Side-chain substitutions in a minibinder against a Chryseobacterium PCC domain-containing protein

Target, a PCC domain-containing protein from an unclassified Chryseobacterium, or possibly one domain of it: MKIIELLPLNYIRFMDANSFRGDFWSARKIENSYLISIKEKSSLKDALTDFIISQKITTGKIVGVGSIKDVLLRFKNPGTKKHFNVKFNAKNMTANISGSVCNIDESPILELNVTFDEEHYAMAGDLLDAKILNKGEFFLHPLNTQIIYFNNDNDRFLS

Starting design, a minibinder of 68 residues: MLEIEVFLDDGDKTISREEYYAALAIAAAVLYKLKGIDLEDEDDFQYLADNFQIVFDEEDGTITIKEI

Predicted structure:
């Protein structure tokens, strides 16, 4: 019994420092990136928005895969001046999702694209939202790099 | 059962004639991508007519295509 209590406690503390949870997601930080699991029946938009706010991510690139339904896409038709939304209930489709996230002044912006794998046809589009049918797995790489300012502080080194 | 809804992004429920035909073109493109249905193919057009219901809801400004 002597060695069990030391190892589990230290191991748990390390995992908690790199583990995060929200109402719609759980995540693990690996180096400078996040592995994000989005819960079944969750809105993809709500989950990713909540995640980027909670982790104070200003910009980032995201890729992911999951089974989704209630897909909402945006289409621009060159023959009109207005955008159209398309909603469809494709089931049993694996979605590949990629794009950018941005949170400036607590106003999250998601610019996502989706590709669906079908045996004979592939569909791609601007993804506004979807419901996770099973579990969505996402990888997010933050681009929260230092912004280089040309101001008086930088001029001190150059002047 | 496939169901496709097309509507204006800004929530405007009034669709002009030009916007209506643009929405139909988008729905056709989605059908092609999801089901391989090509509306310029006579057999595919007949398949659509036999197996789908197309409804325009003027009050909601929504075109719905629903597999029967």
């Amino acid at each position: 019994m002597k060695i069990i209590e030391l190892l589990p406690l230290n191991y748990i503390r390390f995992m908690d420092a790199n583990s995060f949870r929200g109402d719609f997601w759980s995540a693990r930080k690996i180096e400078n990136s996040y592995l994000i699991s989005i819960k079944e029946k969750s809105s993809l938009k709500d989950a990713l928005t909540d995640f980027i706010i909670s982790q104070k991510i200003t910009t980032g690139k995201i890729v992911g895969v999951g089974s989704i339904k209630d897909v909402l896409l945006r289409f621009k038709n060159p023959g009109t001046k207005k955008h159209f939304n398309v909603k469809f209930n494709a089931k049993n489709m694996t979605a590949n999702i990629s794009g950018s996230v941005c949170n400036i002044d607590e106003s999250p912006i998601l610019e996502l694209n989706v590709t669906f794998d079908e045996e004979h046809y592939a569909m791609a589009g601007d993804l506004l939202d979807a419901k996770i049918l099973n579990k969505g797995e996402f990888f997010l790489h933050p681009l929260n790099t230092q912004i280089i300012y040309f101001n008086n502080d930088n001029d001190r080194f150059l002047s | 059962m496939l169901e496709i809804e097309v509507f204006l992004d800004d929530g405007d429920k009034t669709i002009s004639r030009e916007e209506y035909y643009a929405a139909l073109a988008i729905a056709a493109a989605v059908l092609y991508k999801l089901k391989g249905i090509d509306l310029e193919d006579e057999d595919d057009f007949q398949y659509l007519a036999d197996n789908f219901q197309i409804v325009f809801d003027e009050e909601d400004g929504t075109i719905t295509i629903k597999e029967i």

The site lies mostly on target strands. The binder's first strand pairs with the backbone of target H83, N85, K87 and N89, while its first helix covers target F75, F84, F88, M93 and M123. Target R74 and K82 supply positive charges. Throughout, residues numbered up to 68 are the binder's, and all higher numbers are the target's.

Nothing here has been assayed: both the structures and the effects on binding are a model's predictions. Each trial alters the best design so far, called the incumbent.

Trial 1. F7V+D9S alters F7, which rests on target N85, and D9, which touches H83 and N85 and forms a salt bridge with R74. In the model, the variant looks like a far worse binder than the starting design. It cannot be placed reliably, so its contacts are unknown. Losing the ring, the charge or both may be responsible.

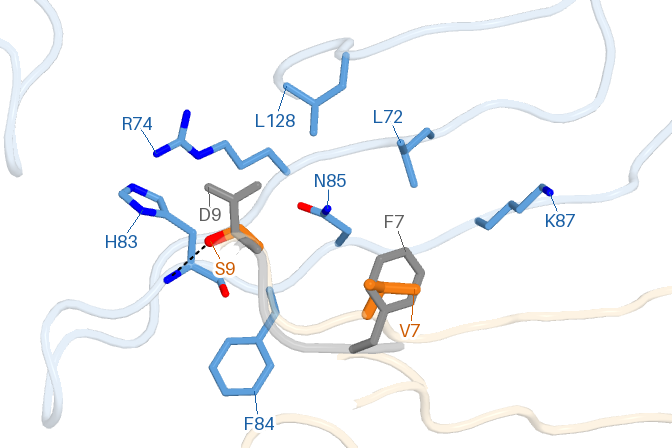
F7V+D9S near target R74, H83 and N85, with old side chains gray, new ones orange and target residues blue. Only one of the repeated predictions is pictured each time, with dashes for its possible hydrogen bonds; the text counts only contacts that most of the models share.

Trial 2. E19K+Y32E changes two helix residues: E19 pairs with target K82 and touches F84, and Y32 leans on target Y121. The variant should bind far less tightly than the incumbent. No dependable pose emerges. Repulsion between K19 and target K82 is plausible, but cannot be separated from the loss of the tyrosine.

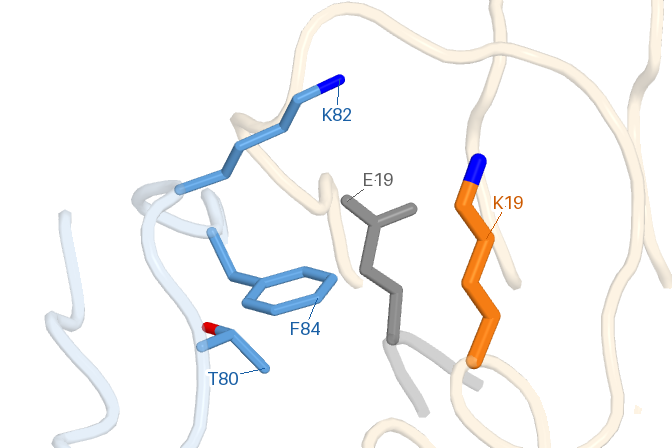
E19K laid onto the earlier design's pose, near target T80, K82 and F84.

Trial 3. A22D+A25V+L34M+K35E runs along the helix. A22 touches target F84, L34 meets F88, M93 and M123, K35 grazes Y121, and A25 has no lasting contact. The variant is predicted to perform worse than the incumbent. D22 gains a hydrogen bond to target N77 and M34 keeps the leucine's partners, but V25 and E35 are unengaged and binder V30 leaves M123. Placing a carboxylate against the F84 ring may cost more than the new bond returns.

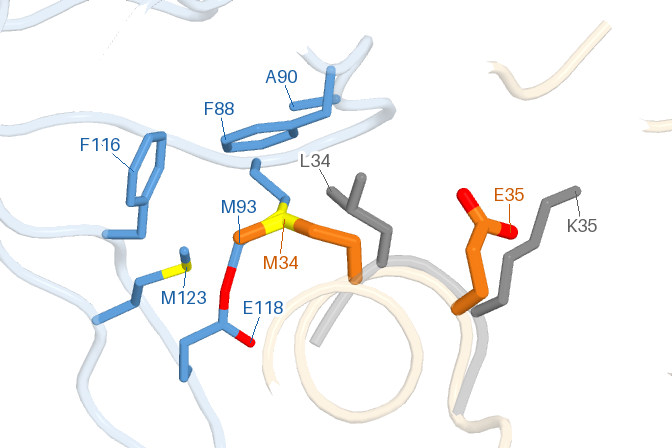
L34M+K35E near target F88, M93 and M123, with the old binder laid onto the new pose.

Trial 4. E3T+E5I replaces strand glutamates whose backbones bond to target N89 and K87, respectively. Set against the incumbent, the variant is computed to be a weaker binder. The pairing survives, though position 3 loses an additional bond to N89, and binder A22 leaves F84 while E19 reaches T80. These small shifts do not clearly explain the result.

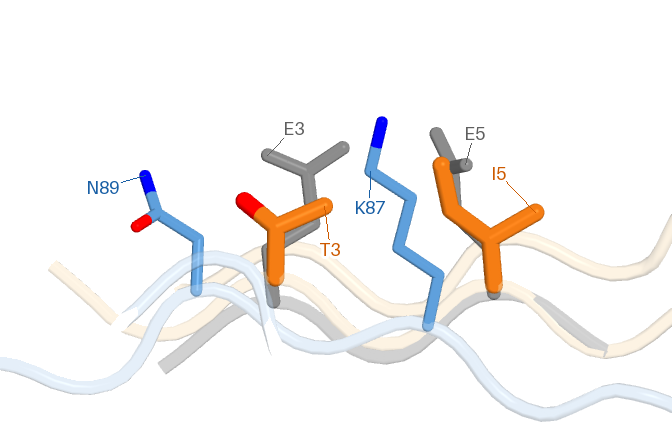
E3T+E5I beside target K87 and N89.

Trial 5. K33A shortens a helix lysine that lies against target M123. Judged against the incumbent, the variant's predicted hold is firmer, and K33A is carried forward. A33 still touches M123, so no new partner accounts for the gain. A methyl group probably preserves the nonpolar contact without confining a long, charged side chain.

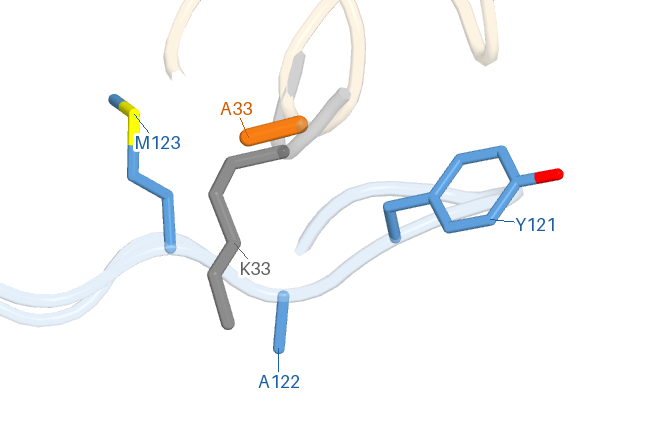
K33A beside target Y121, A122 and M123.

Trial 6. F7W+D9E+E19D+A29S spans strand, loop and helix. F7 rests on target N85, D9 pairs with R74, E19 now touches T80 and F84, and A29 has no regular partner. In the model, the variant looks like a better binder and becomes the incumbent. W7 spreads across target L72, N85 and K87, and E9 keeps the R74 salt bridge. D19 forms one with K82 as binder D12 gives up its own, while S29 stays unengaged. The broader ring and the repositioned acid are likely contributors, though neither is tested alone.

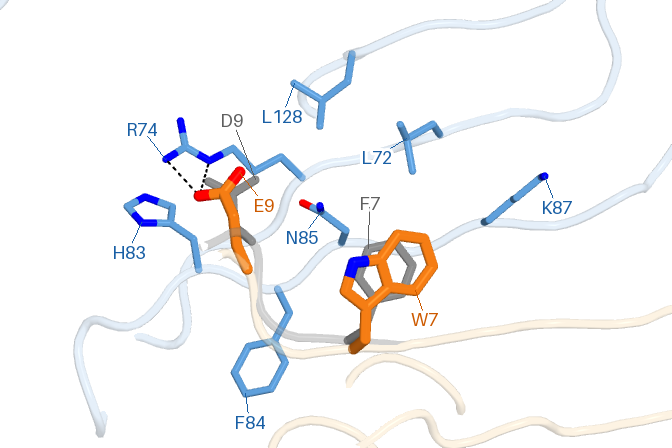
F7W+D9E near target L72, R74, N85 and K87.

Trial 7. E5P+E9Y+Y32K+A33V alters E5, backbone-paired with target K87, and E9, salt-bridged to R74, along with the residues touching Y121 and M123. The variant should bind far less tightly than the incumbent. K32 and V33 keep those helix contacts, but P5 and Y9 disengage and binder E3 loses its bonds to N89. Proline has no backbone amide hydrogen to donate, so it probably helps unzip the paired strands.

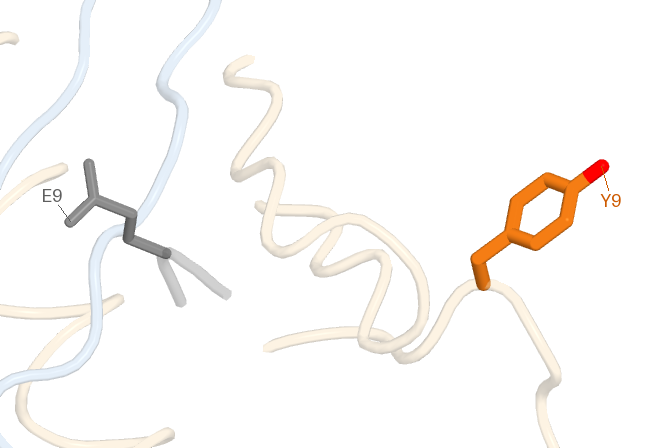
E9Y with the old binder laid onto the new pose and no target residue near enough to draw.

Trial 8. E3S+W7T+D19Y+G36W changes E3, bonded to target N89; W7, lying across L72, N85 and K87; D19, paired with K82; and G36, skimming Y121. The variant is predicted to perform far worse than the incumbent. S3 still bonds to N89 and W36 finds F88 and A90, but T7 retains only backbone pairing and Y19 has no salt bridge. The added nonpolar contact apparently cannot repay those losses.

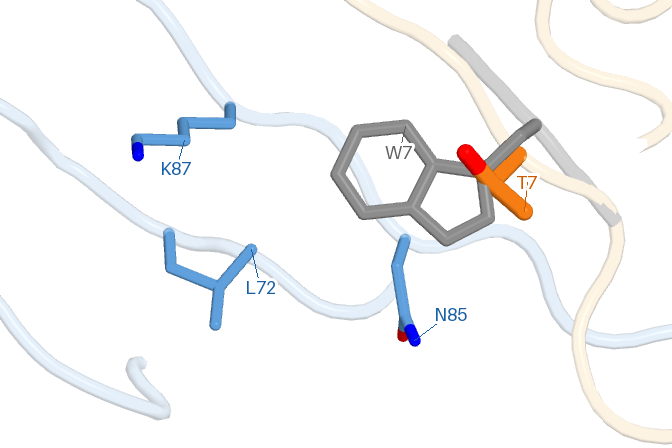
W7T beside target L72, N85 and K87.

Trial 9. E18Q+A33G neutralizes the glutamate touching target T80 and removes the methyl group against M123. Set against the incumbent, the variant is computed to be a roughly equivalent binder, and it is not adopted. Q18 still meets T80. G33 only brushes the target, but binder V30 and L34 gain contact with M123, which may compensate.

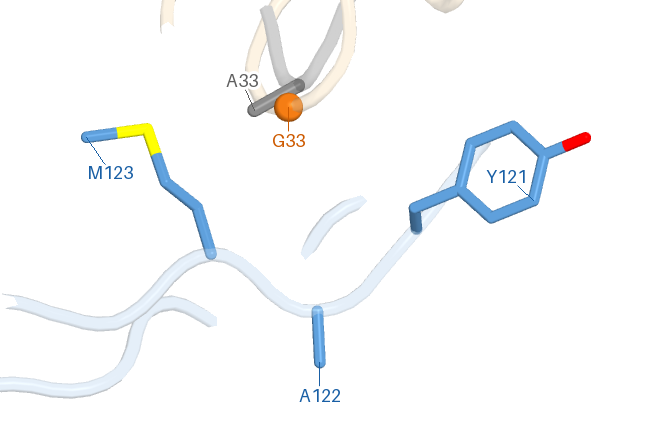
A33G beside target Y121, A122 and M123.

Trial 10. E5T+V6F+E9R+G36Y replaces E5, backbone-paired with target K87; V6, against F84 and V86; E9, paired with R74; and G36, at the edge of Y121. Judged against the incumbent, the variant's predicted hold is far looser. Its position on the target is uncertain. R9 would face the like charge of R74, and F6 might crowd the interface, but both explanations are conjecture.

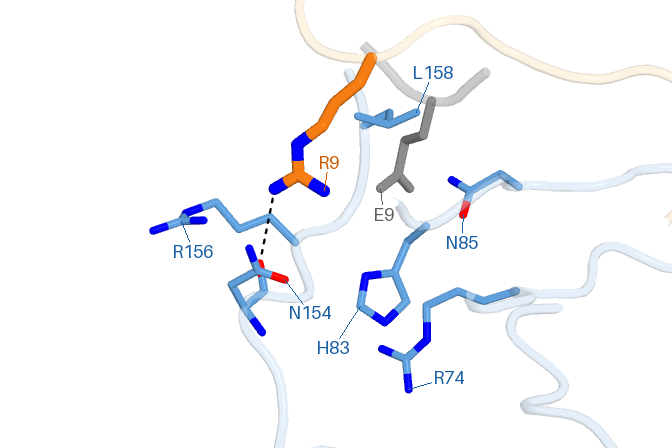
E9R near target R74, H83 and N85.

Trial 11. L2K+E3L+D19L+A22V alters L2 and E3, which respectively graze and bond to target N89; D19, paired with K82; and A22, against N77 and F84. In the model, the variant looks like a far worse binder than the incumbent. K2 still grazes N89 and L3 keeps its backbone pairing, but L19 disengages. V22 retains only F84, which binder V6 and A23 no longer touch. The lost salt bridge and poorer cover of F84 probably outweigh new hydrogen bonds from W7 and E9 to N85.

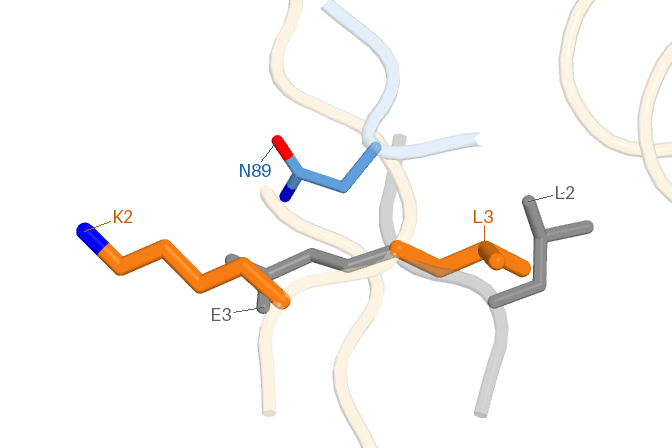
L2K+E3L beside target N89.

Trial 12. W7I+I26W changes the tryptophan over target L72, N85 and K87 and the isoleucine against F75 and F84. The variant should bind far less tightly than the incumbent. I7 keeps only its backbone pairing, while W26 reaches no new partner. As with valine and threonine, a small branched side chain at position 7 seems unable to replace a flat ring, though bulk at 26 may also hurt.

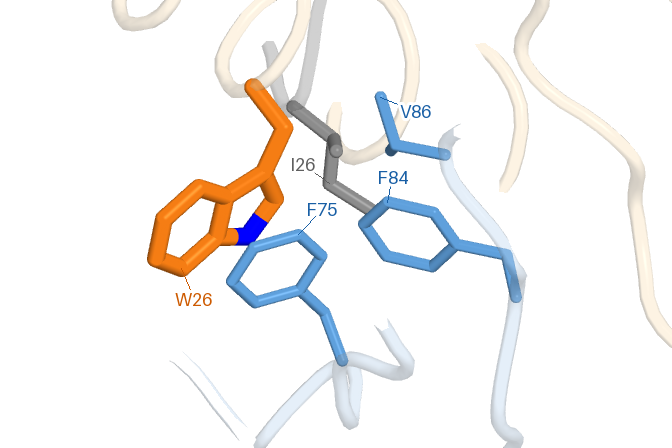
I26W beside target F75, F84 and V86.

Trial 13. I26W+A33W enlarges I26, against target F75 and F84, and A33, against M123. The variant is predicted to perform worse than the incumbent. W33 reaches widely, to target F88, M93, F116, E118, Y121 and M123, but W26 loses F84. Two bulky rings may unseat the helix, so touching more residues need not mean a better fit.

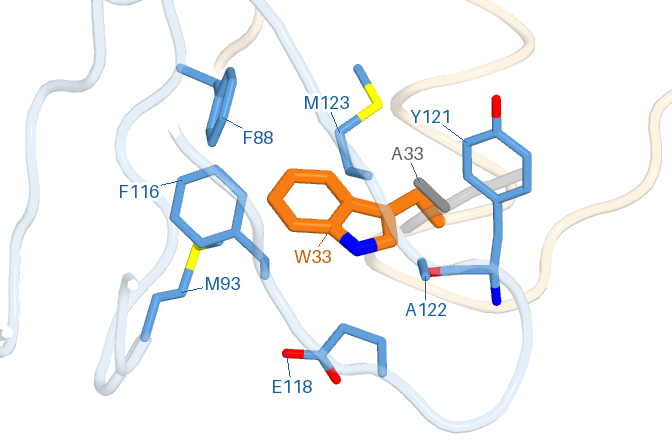
A33W among target F88, M93, F116, Y121 and M123.

Trial 14. E5N+A22F changes E5, backbone-paired with target K87, and A22, which touches N77 and F84. Set against the incumbent, the variant is computed to be a stronger binder, and both substitutions are kept. N5 preserves the pairing, while F22 lies against target F75, K76, N77, P78 and F84. Binder D19 gains hydrogen bonds to N77 and T80, although V6 leaves F84. The new ring plausibly fills a partly aromatic hollow that aspartate and valine could not, but N5 may share the credit.

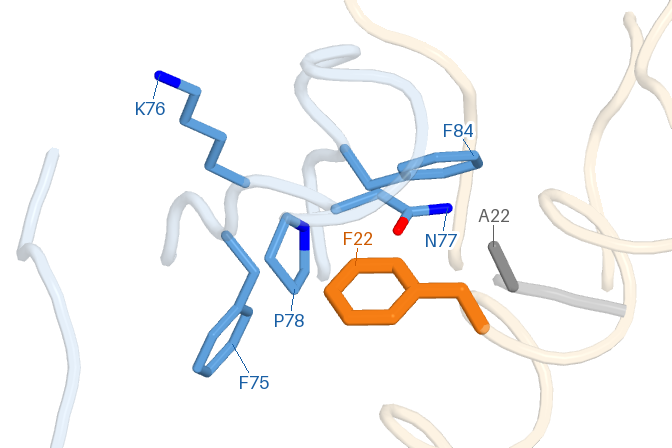
A22F among target F75, K76, N77, P78 and F84.

Trial 15. M1T+W7L+E18N+G36F alters M1, whose backbone bonds to target N89; W7, over L72, N85 and K87; E18, against T80; and G36, grazing Y121. Judged against the incumbent, the variant's predicted hold is far looser. T1 keeps its bond and N18 adds one to N77, but F36 finds no stable partner and L7 keeps only backbone pairing. Binder E3 also unpairs from N89, and A23 and I26 leave F84. The missing ring at position 7 is again a likely cause.

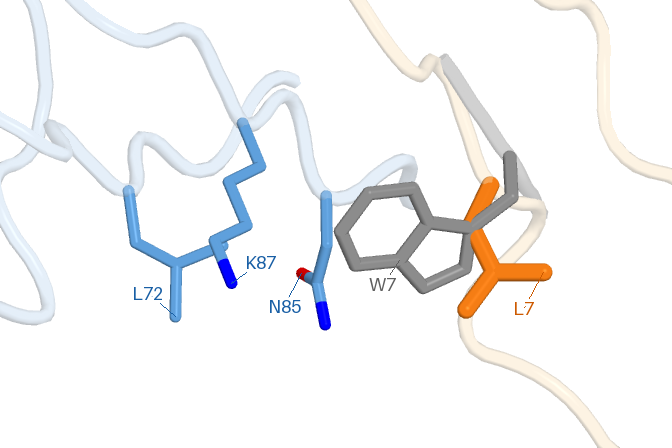
W7L beside target L72, N85 and K87.

Trial 16. E9M+A33G replaces the acid paired with target R74 and the alanine touching M123. In the model, the variant looks like a worse binder than the incumbent. M9 still lies against R74, H83 and N85 but cannot form the salt bridge, and G33 makes only glancing contacts. Since A33G is tolerated alongside E18Q in trial 9, the lost charge is the likelier cause.

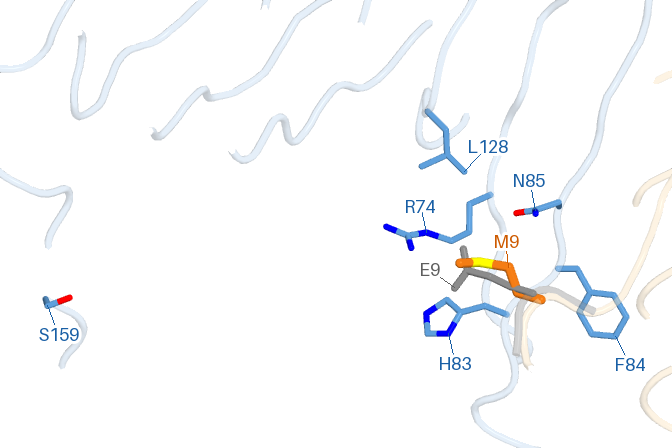
E9M near target R74, H83 and N85.

Trial 17. D19W+L34M changes D19, which bonds to target N77 and T80 and pairs with K82, and L34, against F88, A90 and M93. The variant should bind far less tightly than the incumbent. W19 merely skims F84, M34 loses F88, and binder F22 leaves F75. Tryptophan probably cannot stand in for a compact acid among these polar groups, though L34M may add to the cost.

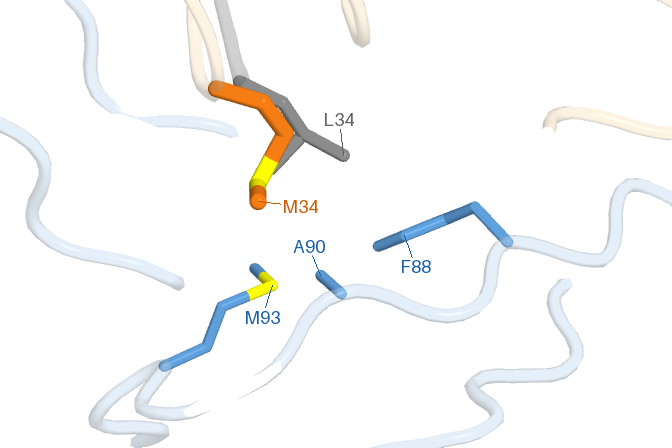
L34M beside target F88, A90 and M93.

Trial 18. D19H+G36H replaces the same aspartate, engaged with target N77, T80 and K82, and the glycine near Y121. The variant is predicted to perform worse than the incumbent. H19 touches only F84, and H36 meets target H120. Histidine is polar but lacks the negative charge, which suggests that polarity alone is insufficient at position 19.

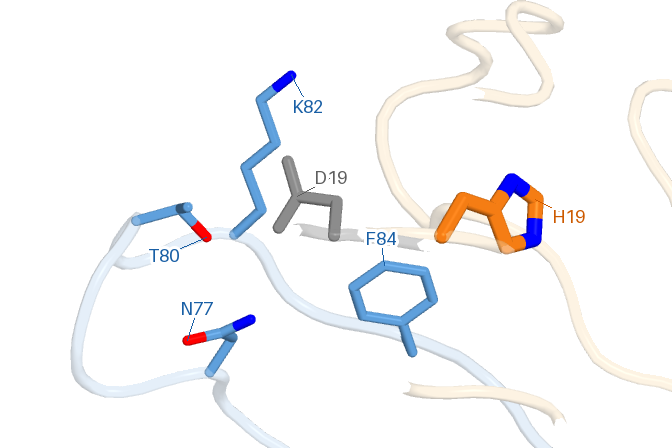
D19H near target N77, T80, K82 and F84.

Trial 19. N5P+W7K alters N5, backbone-paired with target K87, and W7, lying over L72, N85 and K87. Set against the incumbent, the variant is computed to be a far weaker binder. The model settles on no trustworthy arrangement. Proline would be expected to interrupt strand pairing, and lysine would trade the ring for a positive charge near target K87.

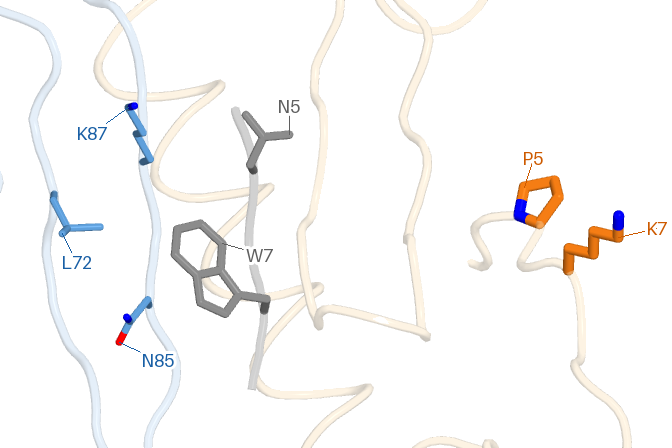
N5P+W7K laid onto the earlier design's pose, near target L72, N85 and K87.

The best design overall is that of trial 14. It carries E5N+F7W+D9E+E19D+A22F+A29S+K33A and is predicted to bind far better than the starting design, with a confidently modelled interface.

Final design: MLEINVWLEDGDKTISREDYYFALAIAASVLYALKGIDLEDEDDFQYLADNFQIVFDEEDGTITIKEI

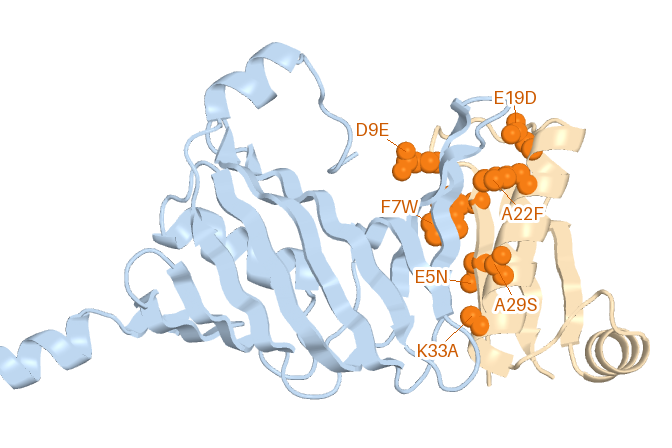
The whole final complex, with the target pale blue, the binder pale orange and side chains that differ from the start as orange spheres.

The predictions favor a binder strand that pairs without interruption along target H83 to N89. Position 5 works through its backbone and accommodates glutamate or asparagine, whereas both proline variants fare far worse. Position 7 appears to need an aromatic ring, with tryptophan covering target L72, N85 and K87. Acids are favored at position 9, facing target R74, and at position 19, where aspartate engages target N77, T80 and K82. Every variant lacking that ring or either acid is predicted to bind less well.

Along the helix, the predictions favor nonpolar side chains sized to their places: phenylalanine at 22 and isoleucine at 26 against target F75 and F84, alanine at 33 against M123, and leucine at 34 against F88, A90 and M93. They discourage tryptophan at 26 and positive charge at 7, 9 or 19, and show no benefit from enlarging G36. Only K33A is tested alone, so the other preferences are inferred from substitutions made together.